Q: How does a small protein grip a site where aromatic rings lie among charged and polar groups? It has to cover the greasy patches while making up for any hydrogen bonds to water that it displaces. Here the target is a Vibrio N-acetyltransferase, and its partner is a 70-residue minibinder.

Target: MITFEKLVKAHESAILAIQLSENHVKFASTPQAFLSDSTPQIDKVVVRYKGEVVGFFKLDLNYSEYFDFCSGNALGFRTLALDSRMQGKGLGTECMKQLAIYVERNYEMRDYIYLTVNCKNIGAKVCYEKAGFEDTGKLYLNGPAGPQHIMRRKVA

Starting binder: MSTLLLAKDVWVKTPKGRFKYLLVVWQKPDGTKEYWAESTDSRNDPSGQLFRVRLKGGQKDEDVTEFEIL

A: The structures and binding effects are computed, not measured, and may be mistaken. Each candidate is compared with the parent sequence, meaning the best design so far.

Q: The binder's loop residue Leu50 rests on target Phe27, Ser29 and Thr30. What does L50A do?

A: The candidate is about level by the score, so leucine stays. Ala50 only grazes the target, but binder Trp36 gains packing on target Val25 and binder Ser42 hydrogen-bonds to target Arg78, which may compensate.

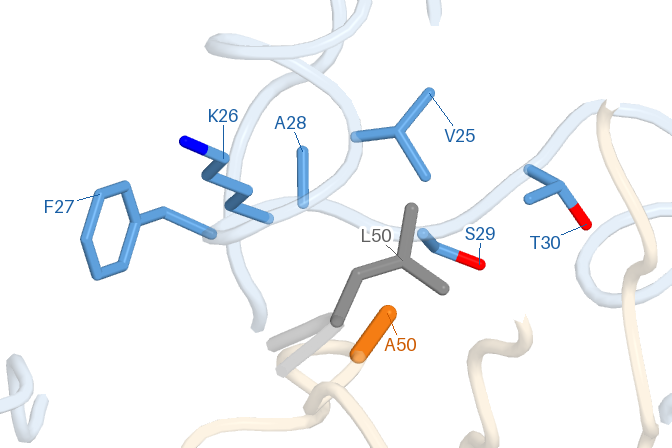
L50A beside target Phe27, Ser29 and Thr30, with the old side chain gray, the new one orange and target residues blue. In every panel, a dashed line is a polar contact in that particular model; some don't hold up in repeat predictions, and the text doesn't count them.

Q: In the same loop, Pro46 nestles against target Tyr63, Phe67, Phe69, Thr116 and Tyr140, with backbone hydrogen bonds to Tyr63 and Arg78. What about P46Y?

A: It gives a poorer predicted binder, with no reliable placement on the target. Proline's compact ring probably fits the aromatic cluster and restrains the loop in a way tyrosine cannot.

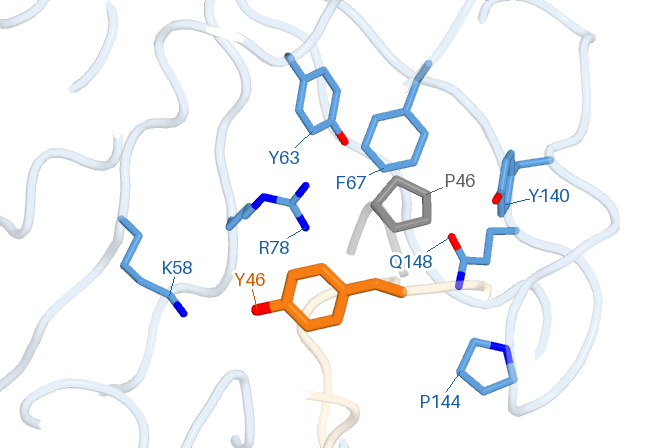
P46Y laid onto the parent's pose, near target Tyr63, Phe67 and Tyr140.

Q: And Q49P? This binder loop glutamine only brushes the target, around Phe27, Thr79 and Asn118.

A: The replacement is expected to reduce affinity. Its binding geometry is uncertain, and such light contacts explain little, though proline may distort the loop's backbone.

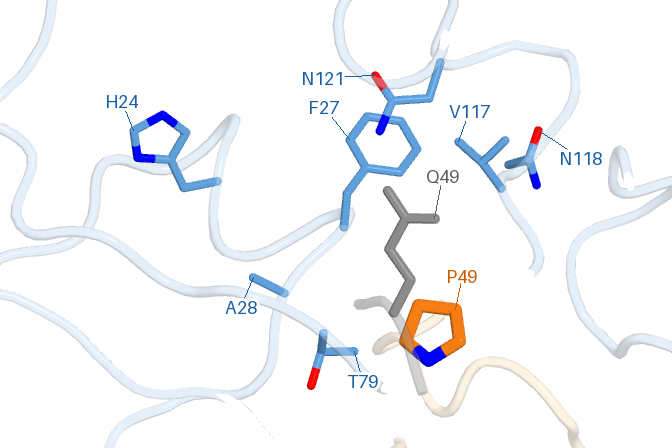
Q49P with target Phe27, Thr79 and Asn118.

Q: Leu22, on the binder's second strand, touches target Ala33. How does L22F fare?

A: The modelled interface improves, and this becomes the parent sequence. Phe22 spans target Gln32, Ala33 and Ser36, suggesting that a flat ring covers more of that helix. Elsewhere, binder Ser42 gains a hydrogen bond to target Arg78, while binder Pro46 loses contact with target Phe69.

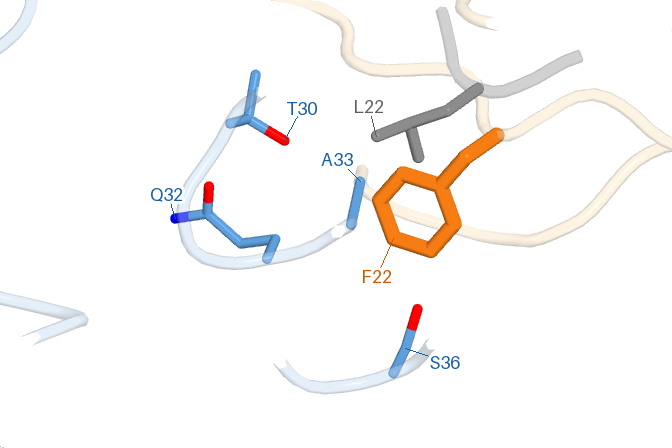
L22F facing target Gln32, Ala33 and Ser36.

Q: What if F22Y adds a hydroxyl to the ring lying on that helix?

A: The candidate is inferior by the score. No dependable pose emerges, but the hydroxyl might crowd the helix or shed water without finding a partner.

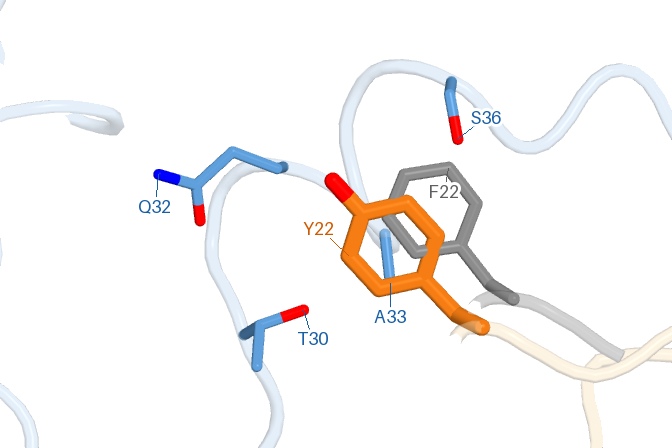
F22Y beside target Gln32, Ala33 and Ser36.

Q: Binder Ser47 sits against target Thr116, a strand residue, and makes a backbone hydrogen bond to it. What follows from S47V?

A: A far weaker binder is expected. Its contacts are uncertain; valine's branched side chain may be too bulky for this part of the loop.

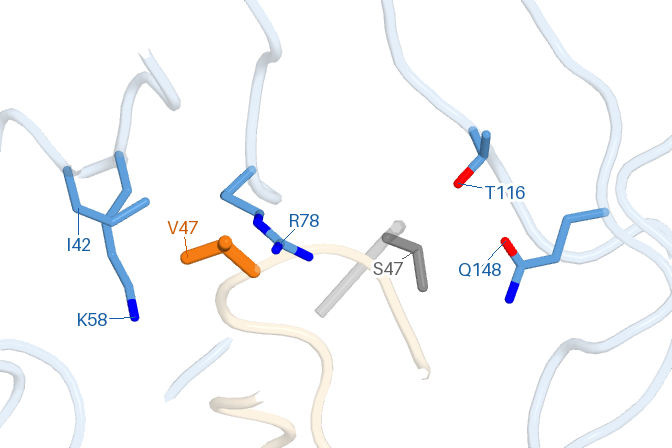
S47V laid onto the parent's pose, near target Arg78, Thr116 and Gln148.

Q: And S47L, replacing that same serine beside target Thr116?

A: This is also a much poorer predicted binder, with no settled pose. Moving the branch outward offers no rescue, so size or lost polarity may be the trouble.

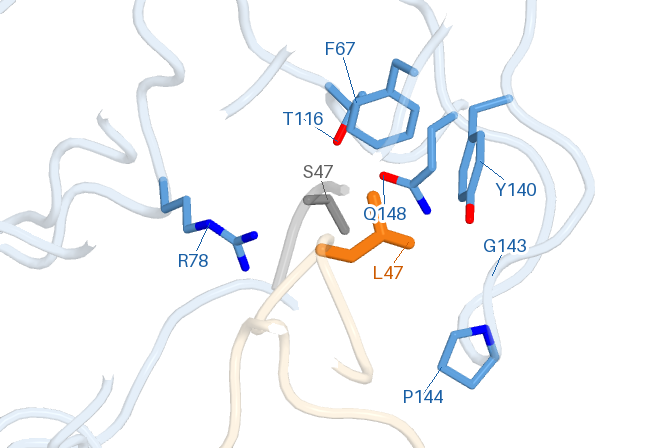
S47L among target Arg78, Thr116 and Tyr140.

Q: Binder Leu4, on the first strand, touches target Gln32, as Phe22 does. What happens with L4Y and F22Y together?

A: The pair is expected to reduce affinity, and the complex cannot be modelled with confidence. Since F22Y is unfavorable alone, the effect of L4Y remains unclear.

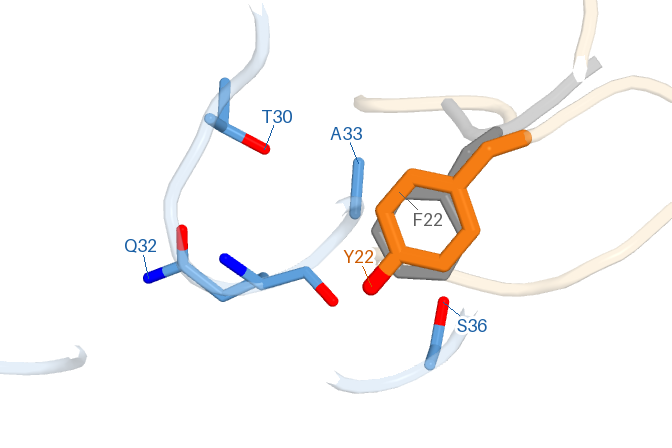
The F22Y replacement of this pair, with target Gln32, Ala33 and Ser36.

Q: In the binder's loop, Asp45 touches target Pro144 and hydrogen-bonds to Gln148 and, through the backbone, Arg78. Binder Gly48 skims target Ala28 and Arg78. What of D45S with G48S?

A: The modelled interface deteriorates. Ser45 keeps only the Arg78 bond, and Ser48 adds a backbone bond to target Thr79. Among other shifts, binder Ser47 trades its bond to target Thr116 for one to Gln148. The loop may be less well seated, though neither replacement can be blamed alone.

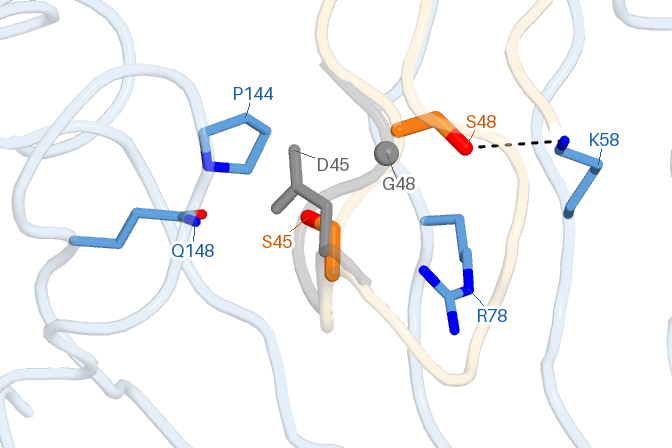
D45S and G48S near target Arg78, Pro144 and Gln148.

Q: How about L4Q with R43P? Binder Leu4 meets target Gln32, and binder Arg43 leans on target Tyr66.

A: This candidate is expected to be a weaker binder. Its placement is unresolved; lost packing or a stiffened loop could contribute.

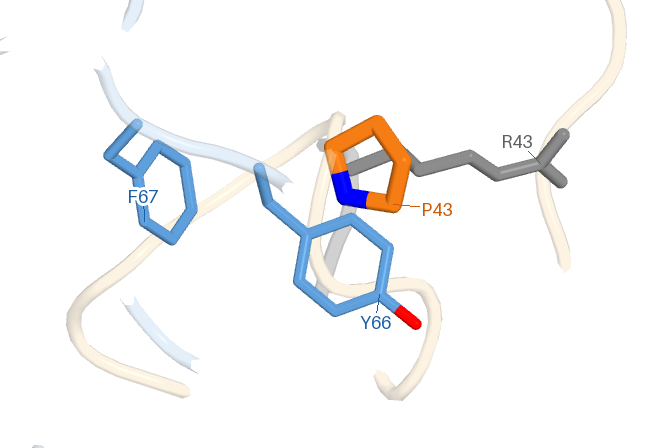
R43P beside target Tyr66 and Phe67.

Q: Val24, on the binder's second strand, lies against target Thr30. What does V24E bring?

A: A better predicted binder, which is carried forward. Glu24 keeps the packing and adds a hydrogen bond to Thr30, plausibly because its carbon chain covers the threonine while its carboxylate accepts the bond. Binder Pro46 meanwhile loses its packing against target Tyr63.

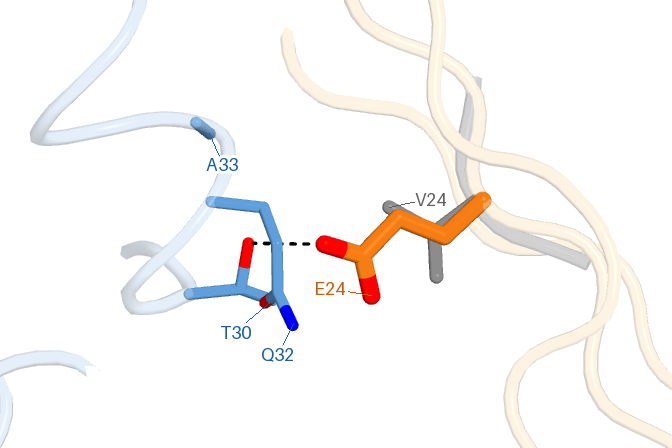
V24E with target Thr30, Gln32 and Ala33.

Q: Binder Pro46 now contacts target Phe67, Thr116 and Tyr140, with a backbone bond to Tyr63. How does P46M compare?

A: It is far inferior by the score and lacks a trustworthy pose. Taken with tyrosine, methionine suggests that hydrophobicity cannot substitute for proline's shape.

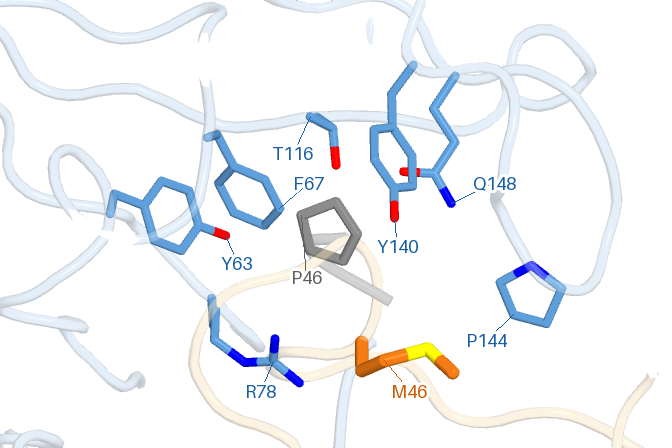
P46M laid onto the parent's pose, among target Phe67, Thr116 and Tyr140.

Q: E24Q removes the charge from the binder residue that touches and hydrogen-bonds to target Thr30. What is the result?

A: It is expected to reduce affinity. Gln24 keeps both interactions, and packing elsewhere shows gains and a loss, so the contacts give no clear explanation. A carboxylate may simply be the better acceptor.

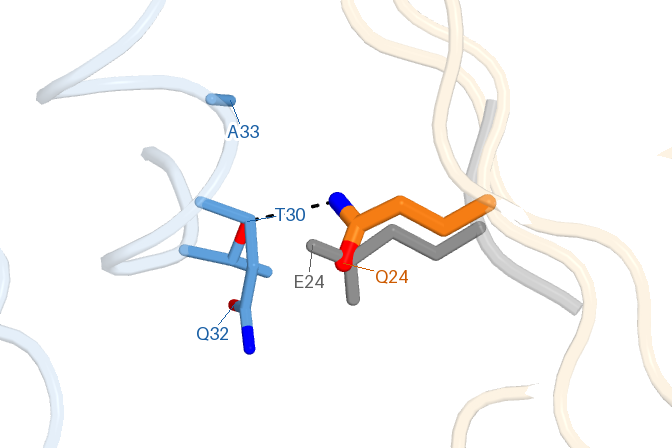
E24Q next to target Thr30, Gln32 and Ala33.

Q: And F22V, where the binder's ring covers target Gln32, Ala33 and Ser36?

A: That makes a far poorer predicted binder. No convincing pose is available, but valine is probably too short to span this helical surface.

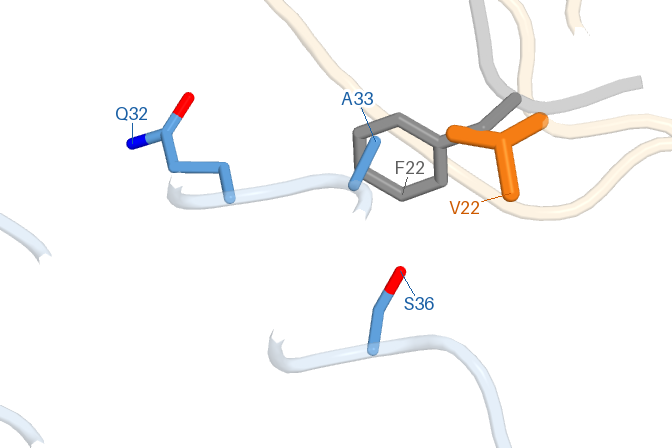
F22V opposite target Gln32, Ala33 and Ser36.

Q: T40V and N44E alter binder loop residues with only glancing contacts, Thr40 near target Asp37, Lys58 and Arg78, and Asn44 near target Tyr140, Asn142 and Pro144. How do they fare together?

A: The modelled interface improves greatly, and both join the parent sequence. Val40 makes a backbone hydrogen bond to target Arg78, while Glu44 remains peripheral. Binder Lys16 and Gln49 gain hydrogen bonds to target Tyr140 and Asn118, respectively. Binder Glu38 gains packing on target Ala33 but loses a salt bridge to Lys58. The loop may settle more favorably, though the credit cannot be divided between the replacements.

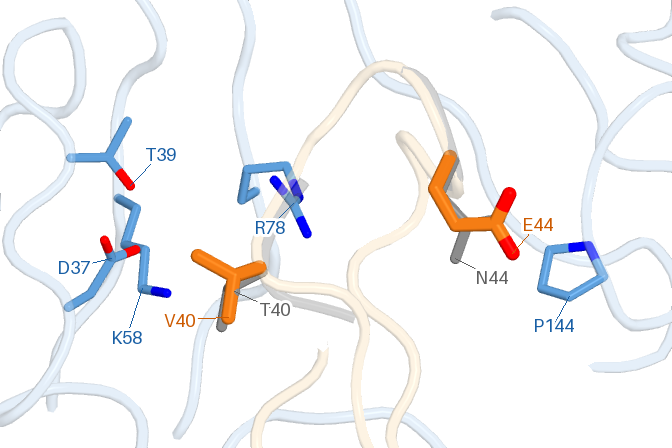
T40V and N44E with target Asp37, Lys58, Arg78 and Pro144.

Q: In this parent, Ser47 still has its backbone bond to target Thr116. What does S47L do here?

A: Again a much weaker binder is expected, with uncertain geometry. The apparent need for a small or polar residue survives the nearby changes.

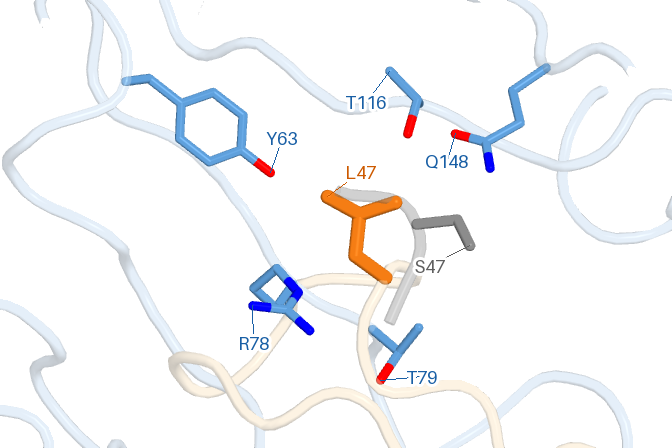
S47L laid onto the parent's pose, near target Arg78, Thr79 and Thr116.

Q: Binder Asp45 retains its contacts with target Arg78, Pro144 and Gln148. What about D45M?

A: It is expected to reduce affinity sharply, and its new contacts cannot be assigned reliably. Like serine, methionine lacks the carboxylate that probably suits the target's Gln148 and positively charged Arg78.

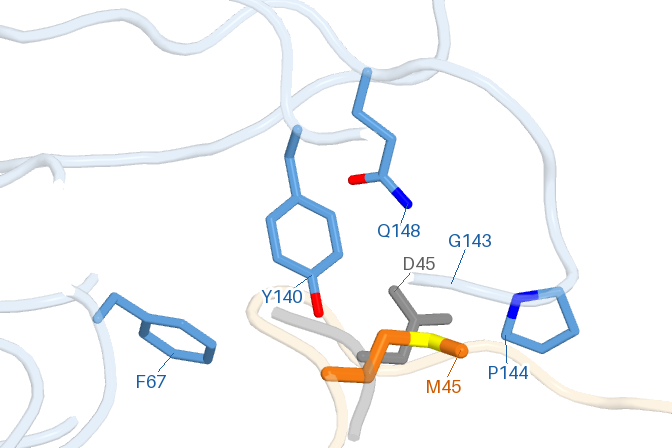
D45M near target Tyr140, Pro144 and Gln148.

Q: Which candidate ranks highest overall?

A: The one carrying L22F, V24E, T40V and N44E, a far better predicted binder than the start, with a confidently modelled interface.

Its sequence is: MSTLLLAKDVWVKTPKGRFKYFLEVWQKPDGTKEYWAESVDSREDPSGQLFRVRLKGGQKDEDVTEFEIL

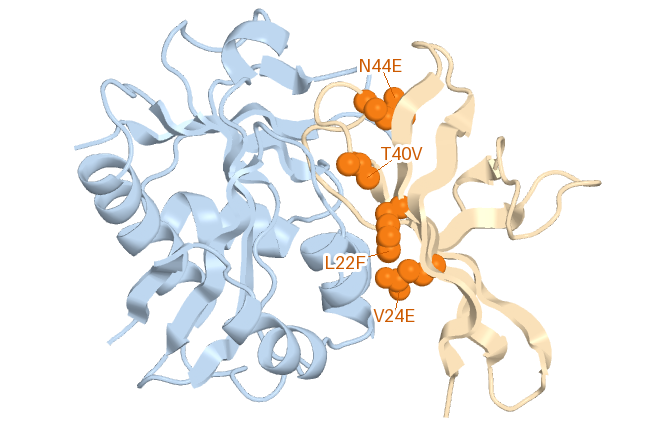
The whole final complex, with the target pale blue, the binder pale orange and side chains that differ from the start as orange spheres.

Q: So what does this target want from a binder?

A: The predictions favor a closely fitted loop making backbone hydrogen bonds to target Tyr63, Arg78 and Thr116. Within that binder loop, they prefer aspartate at 45 for target Gln148, proline at 46 against the aromatic cluster, and a small serine at 47, supported by Val40 and Glu44 as a pair. Binder position 50 tolerates alanine.

On the binder's second strand, they favor phenylalanine at 22 across the target helix and glutamate at 24 beside target Thr30. Binder Lys16, Phe51 and Ile69 also meet the target's loop around Asn142 and Pro144, although no replacement tests them.

They disfavor larger hydrophobic residues at binder positions 45 to 47, proline at 49, tyrosine or valine at 22, and glutamine in place of glutamate at 24.